# Designing a minibinder against a Bacteroidota type II toxin-antitoxin PemK/MazF family toxin

Target sequence: MVINQYDVALVSSEPTAGGDVRPPRPCVIISPNEMNRQVDTLVVAPMTVTSKSYPSRVPVRSNGHTGWVVLDQIRTVDRQQVSQVLGRLSQDETDEIKQVIKELFVD

Starting minibinder: MSEEEREEIKRRLSRFMAELIKELEALADELEEKYPGDEEAEEIVSTFRQKVANLSMSFRDFLDRN

A model of the two together, with the target as the first chain:
């Protein structure tokens, strides 16, 4: 499976101490393609449907609905936790993320 | 892949991660400053700083292995 920076992907969570398995959650791939193609670890930010407008949250549209990329919940995941690539963010959306997290390199 | 190519990739990834962590820490500081007394924002900042610390540790572990 090809995983590129700024893809929207379904990512499973790690089991909790109680063995609870949550459904996969949509996340945006933040890590650069050099990382995505060379190592098993990815950096992702989850998406949510509702949020206040915090500086760490970037509005996005998905299927006609407004959502948010939640940069304050950024984390590493194993590549094997990605079950599906759903699509990509628009150029405007990626540009806004880049303004929030300045000087992230380009592919 | 040559050793030189592997080291260059590690160098580029290290630069990316260092800049990312720096920007995330600055973003957590901004959030904390802009929303004093906001209970939701305080919880977000607390979790955010933990996530940044975890990210830094995970990447250090990656570099030590590779």
């Amino acid at each position: 499976m090809v995983i590129n920076q700024y893809d929207v992907a379904l990512v499973s969570s790690e089991p909790t101490a109680g063995g609870d398995v949550r459904p996969p959650r949509p996340c945006v791939i933040i890590s650069p393609n050099e990382m995505n193609r060379q190592v098993d670890t990815l950096v992702v930010a989850p998406m949510t449907v509702t949020s206040k407008s915090y500086p760490s949250r970037v509005p996005v549209r998905s299927n006609g609905h407004t959502g948010w990329v939640v940069l304050d919940q950024i984390r590493t995941v194993d590549r094997q936790q990605v079950s599906q690539v759903l699509g990509r963010l628009s150029q405007d959306e990626t540009d806004e993320i880049k303004q929030v997290i300045k000087e992230l390199f380009v592919d | 892949m040559s050793e030189e190519e592997r080291e260059e990739i590690k160098r580029r990834l290290s630069r990316f991660m260092a800049e990312l962590i720096k920007e995330l820490e600055a973003l957590a500081d901004e959030l904390e400053e802009k929303y004093p007394g906001d209970e939701e924002a305080e919880e977000i900042v607390s979790t955010f700083r933990q996530k940044v610390a975890n990210l830094s540790m995970s990447f250090r572990d990656f570099l030590d292995r590779n």

All structures and binding effects described here were predicted computationally, and none was measured.

## Trial 1

The starting design, the first baseline, received L13H, K34P and F62W. Binder L13 had packed against target M35 and F62 against target V39, while K34 only grazed target P55. Predicted binding was greatly reduced, and the variant could not be placed reliably. Proline may have disrupted the first helix, though either of the other mutations could also have spoiled hydrophobic packing.

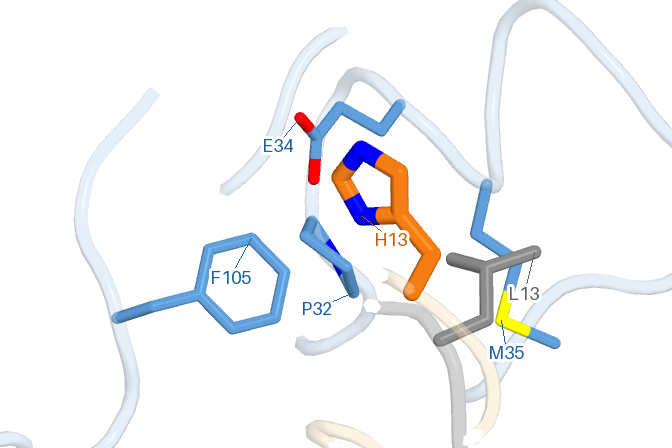
L13H overlaid on the baseline pose, with the old side chain gray, the new one orange, and target P32, E34, M35 and F105 blue. The close-ups each come from a single predicted structure, whose polar contacts are dashed; the description keeps to bonds found in a majority of the models.

## Trial 2

A41E changed a second-helix alanine that lay just within reach of target Y54. Predicted affinity was lower, and the binding mode became uncertain. There may have been too little room for a longer, charged side chain beside the tyrosine ring.

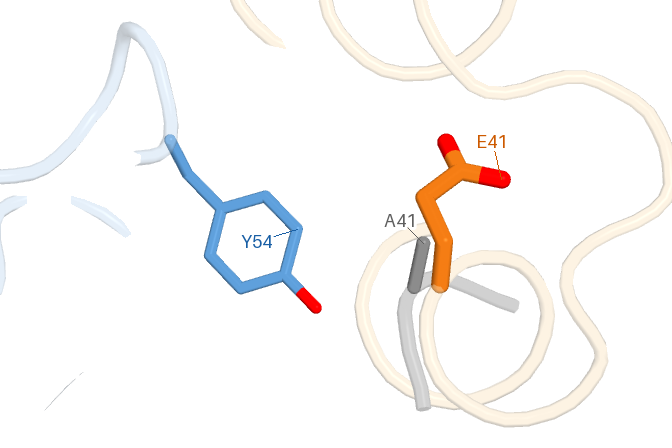
A41E beside target Y54.

## Trial 3

R12E was paired with L27A. Binder R12 had formed a salt bridge with target E34, and L27 had rested on target P55, S56 and V100. The pair was expected to hurt binding and gave no dependable complex. Charge repulsion and lost nonpolar surface were both plausible causes.

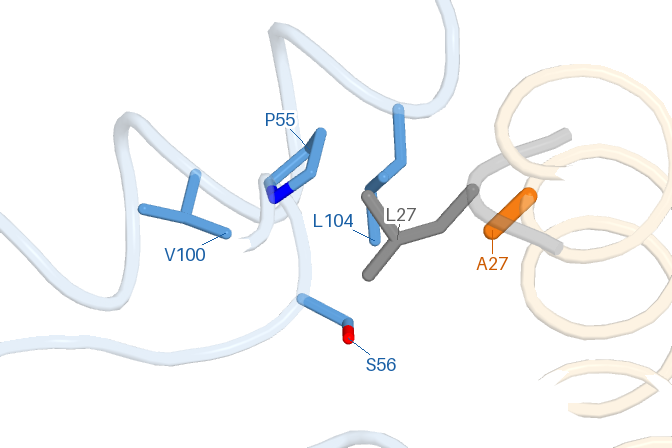
L27A near target P55, S56, V100 and L104.

## Trial 4

F16M and L31R altered two hydrophobic residues of the first helix. F16 had lain against target S31, P32 and F105, and L31 against target Y54 and P55. Predicted binding fell sharply, with no trustworthy placement. Losing the broad aromatic face may have mattered, as may putting a charge against two target rings.

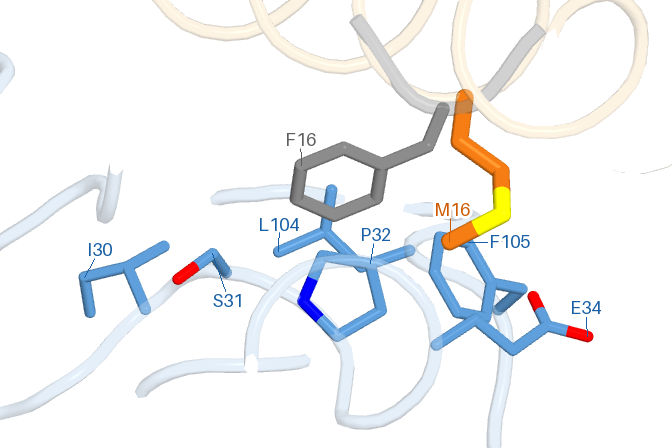
F16M overlaid on the baseline pose, near target S31, P32 and F105.

## Trial 5

L27Y and L31Q replaced the two leucines that flanked target P55 and between them also touched target Y54, S56 and V100. Predicted affinity dropped, leaving the pose unresolved. This patch probably preferred aliphatic side chains to a bulky phenol or a polar amide, although their effects could not be separated.

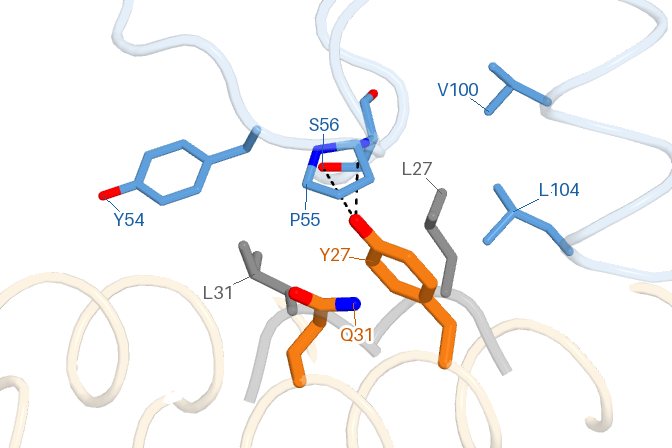
L27Y and L31Q around target Y54, P55, S56 and V100.

## Trial 6

E23G, L27K and K51L came together. Binder E23 had packed on target I101 and K102, L27 had covered the target patch around P55 and V100, and K51 had skimmed target D72, Q73 and I74. Predicted binding was reduced, and no convincing arrangement emerged. Glycine could have loosened the helix, or lysine could have brought charge into a nonpolar contact.

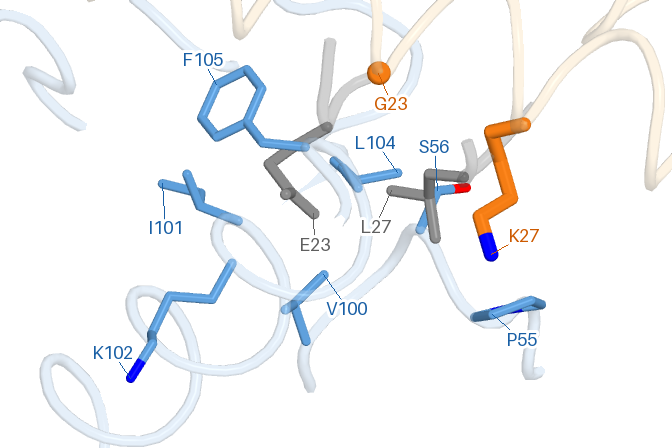
L27K and E23G near target P55, V100, I101 and K102.

## Trial 7

F48L changed a second-helix residue that leaned on target D72. Predicted binding was improved, and this became the baseline. Leucine kept that contact, while binder R12 gained a salt bridge to target D107, F16 reached target M35, and D38 hydrogen-bonded to target Y54. Binder L20 lost target I101, and L55 lost target V43. The smaller side chain may have let the helices settle differently, since the gains lay away from the mutation.

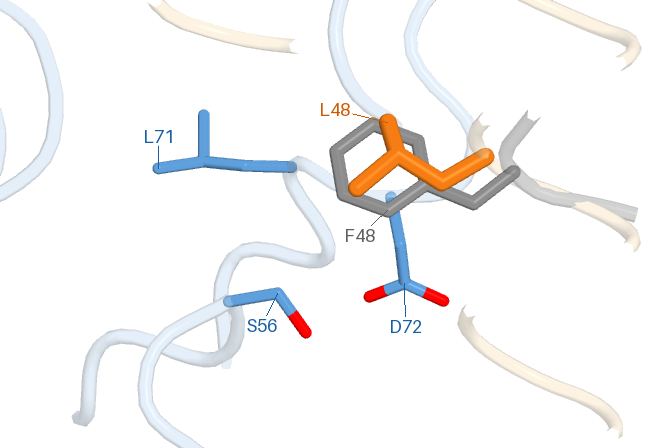
F48L near target S56, L71 and D72.

## Trial 8

L24D put an acid where the binder's leucine had contacted target I74. The predicted loss of affinity was large, and the complex was no longer well defined. Burying a carboxylate against isoleucine would probably have cost its hydration without supplying a polar partner.

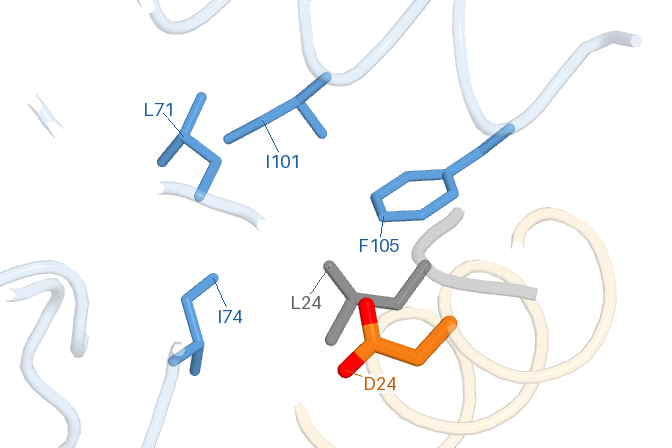
L24D near target L71, I74, I101 and F105.

## Trial 9

This trial combined L24M, L48M and V52T. Binder L24 had touched target I74 and L48 target D72, whereas V52 had no persistent partner on the target. The combination was expected to hurt, and its pose was unreliable. Flexible methionines may have fitted less snugly than leucines, or threonine may have disturbed the binder's own packing.

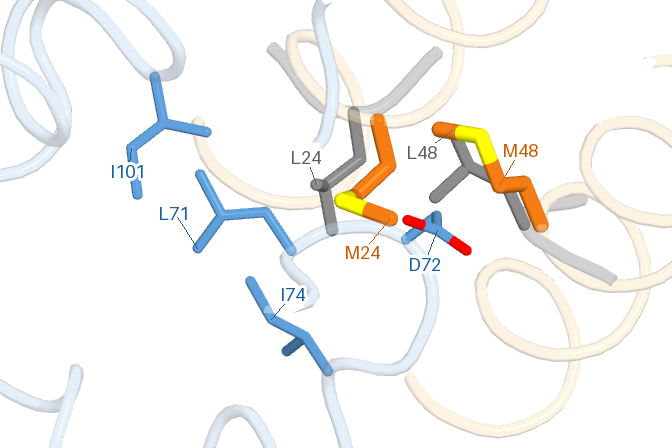
L24M and L48M near target L71, D72, I74 and I101.

## Trial 10

K51H and F62I both lay in the second helix, where K51 now packed against target Q73 and F62 against target V39. Predicted affinity was much higher, and both mutations entered the baseline.

H51 retained target Q73, added target R75 and hydrogen-bonded to the backbone of target I74. I62 contacted target V39 and T41. Elsewhere, binder S58 gained a hydrogen bond to target T76, L13 reached target E34, and M17 met target M35. A compact polar ring and a smaller hydrophobe may together have seated the helix more closely, but neither was tested alone.

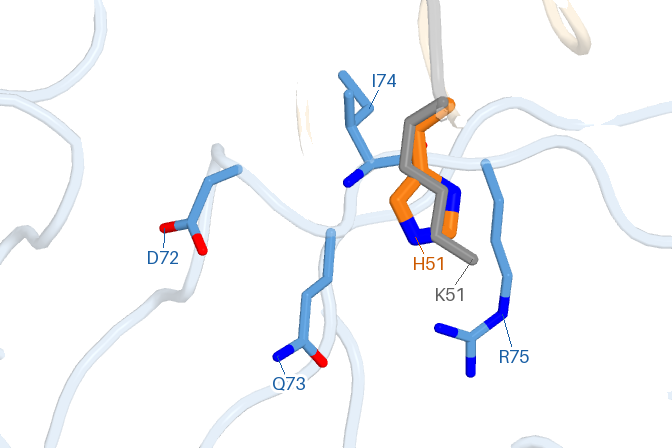
K51H beside target D72, Q73, I74 and R75.

## Trial 11

E32K reversed a charge in the first helix, at a position with no lasting target contact. Predicted binding was severely reduced, and the model found no clear pose. Direct contacts did not explain this; altered electrostatics within the binder were one possibility.

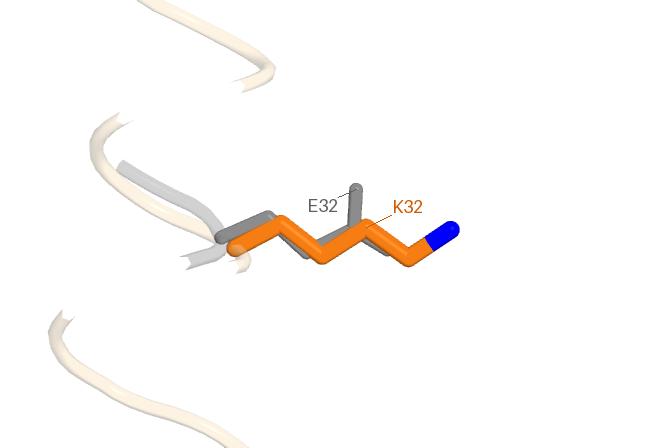
E32K overlaid on the baseline pose, with no target residue close enough to draw.

## Trial 12

A26K, D29A and E30A changed three first-helix positions, of which only E30 had consistently touched the target, at P55. Predicted binding was essentially unchanged, and the baseline was retained. None of the new residues engaged the target steadily, and the hydrogen bond to target Y54 passed from binder D38 to E40. The E30 contact therefore seemed dispensable in this combination.

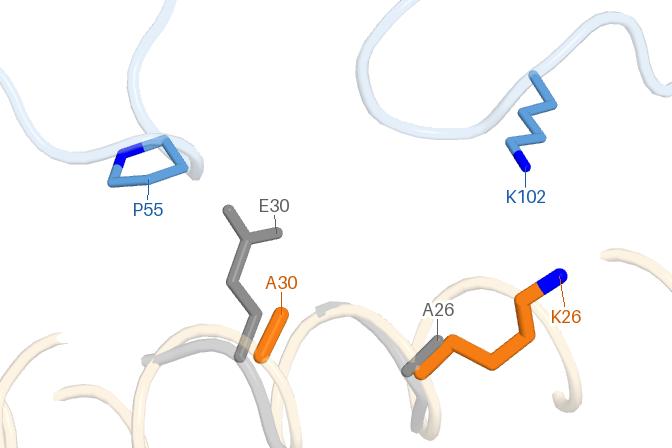
E30A and A26K near target P55 and K102.

## Trial 13

L31T shortened the binder side chain that spanned target Y54 and P55. Predicted affinity came out lower. Threonine held target P55 but lost Y54, although binder L20 picked up target L104. The leucine's nonpolar reach probably mattered, which also fitted the earlier variants carrying arginine or glutamine here.

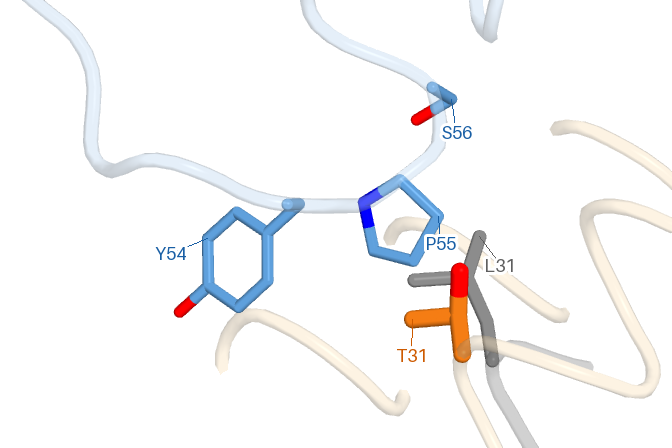
L31T near target Y54, P55 and S56.

## Trial 14

V52A trimmed a second-helix residue that made no regular contact with the target. This was expected to hurt binding. Alanine made none either, yet binder L13 lost target E34, M17 lost target M35, and S58 lost its hydrogen bond to target T76, while N66 gained target V39. Valine may have supported the interface from within the binder, consistent with the earlier variant containing V52T.

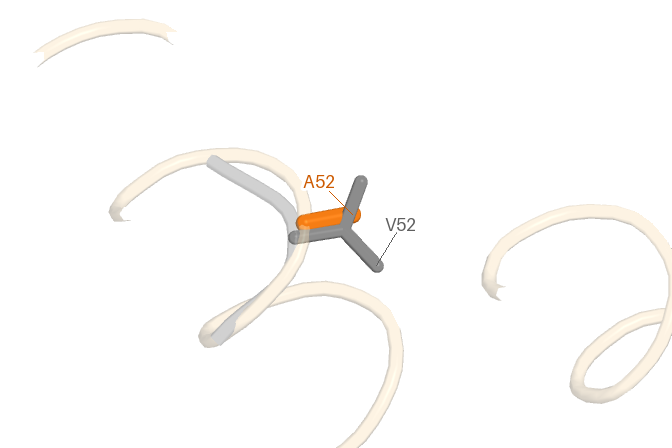
V52A, with no target residue close enough to draw.

## Trial 15

L55Y introduced an aromatic ring where the binder's leucine had rested against target R75. Predicted binding was far weaker. Tyrosine packed on target I74 and R75 and hydrogen-bonded to their backbone, but binder L13, M17 and L24 lost target E34, M35 and I74, respectively. The larger ring apparently won local contacts at the cost of displacing the first helix.

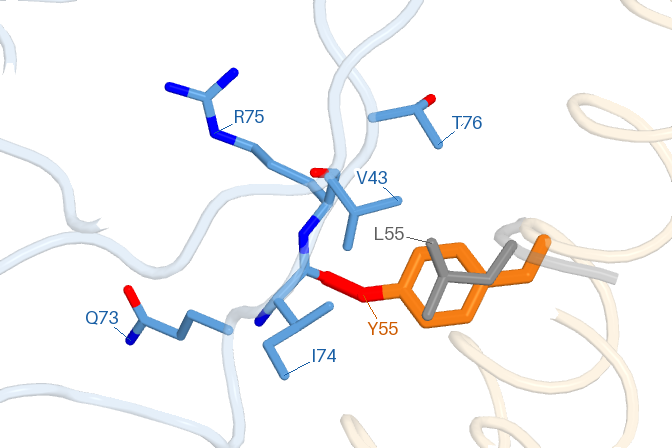
L55Y near target V43, I74, R75 and T76.

## Trial 16

I9L, E33R and V45I were tested together. Binder I9 had contacted target Q38, while E33 and V45 had no stable target partners. Predicted affinity rose, and all three were carried forward. L9 reached both target E34 and Q38, as binder L13 released E34; R33 and I45 still made no steady target contact. Better reach at position 9, a more favorable charge or improved internal packing could each have contributed.

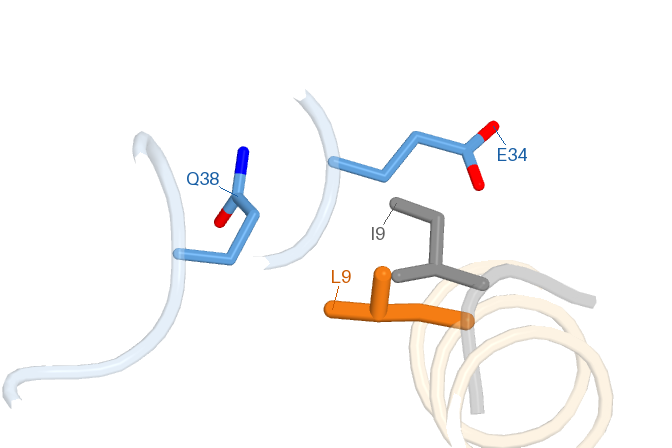
I9L beside target E34 and Q38.

## Trial 17

The next mutations were R12K, E25L and R60M. Binder R12 had paired with target E34 and packed on target F105, while E25 and R60 had not engaged the target consistently. Predicted binding was strongly reduced, with no credible pose. Lysine kept the charge but may have been a poor substitute for arginine's flat guanidinium group. The two other charge removals could also have been responsible.

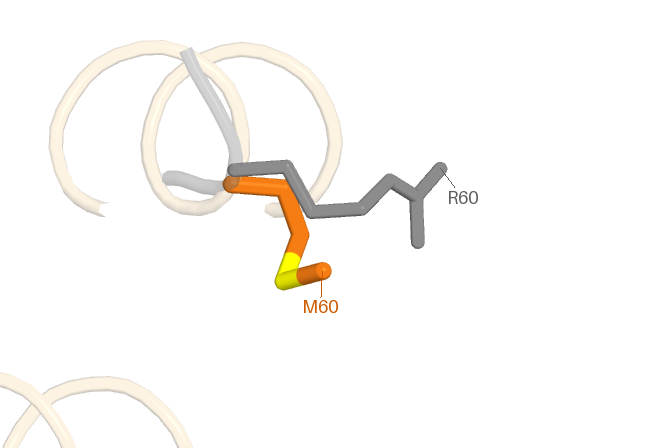
R60M overlaid on the baseline pose, with no target residue close enough to draw.

## Trial 18

M1R was combined with D38H and E40D. Binder M1 had brushed target Q38, and D38 had hydrogen-bonded to target Y54. E40 had packed on target K52 and Y54, forming a salt bridge with the lysine. Predicted affinity was much lower.

R1 remained marginal, H38 lost the hydrogen bond, and D40 kept the salt bridge but lost the packing. Binder L9 also lost target E34, and L20 lost target I101. A weaker hold on the target's K52–Y54 loop was a likely contributor.

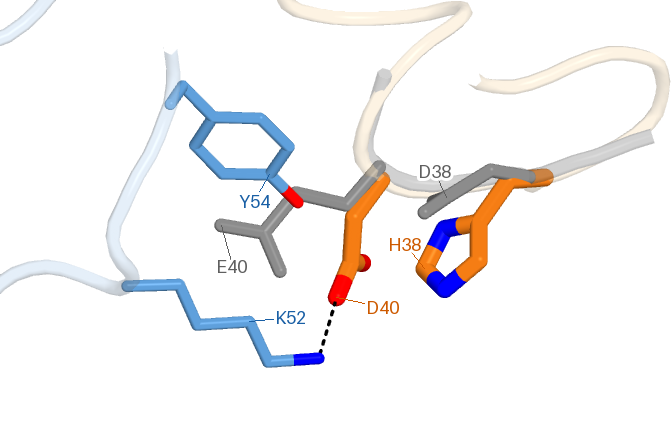
E40D and D38H near target K52 and Y54.

## What the predictions favored

The best design came from trial 16 and carried I9L, E33R, V45I, F48L, K51H and F62I. Its predicted binding was much improved over the start, and its modelled interface was confident.

Final sequence: MSEEEREELKRRLSRFMAELIKELEALADELERKYPGDEEAEEIISTLRQHVANLSMSFRDILDRN

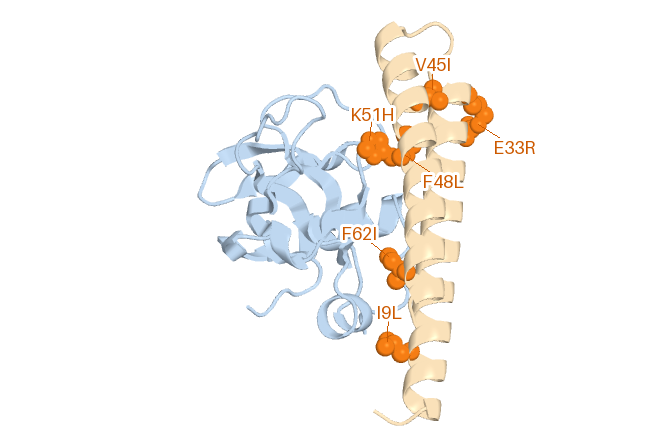
The final complex, with the target pale blue, the binder pale orange, and side chains that differ from the start as orange spheres.

The predictions favored a largely hydrophobic first helix. Binder L9 and L13 covered target E34, Q38 and M35, and F16 spread across target S31, P32, M35, V43 and F105. Leucines at 20, 24, 27 and 31 followed target I101, I74, V100, P55 and Y54, with binder Y35 and I44 also against Y54. On the second helix, moderately sized hydrophobes suited positions 48, 55 and 62, facing target D72, R75 and T41, while V52 appeared to provide indirect support.

The favored polar contacts were binder R12 with target E34, D38 with target Y54, E40 with target K52, H51 with the target I74 backbone, and S58 with target T76, though most were changed only in combination or not at all. The predictions argued against an acid at binder position 24 or 41, shorter side chains at 31 or 52, tyrosine at 55, and lysine at 32.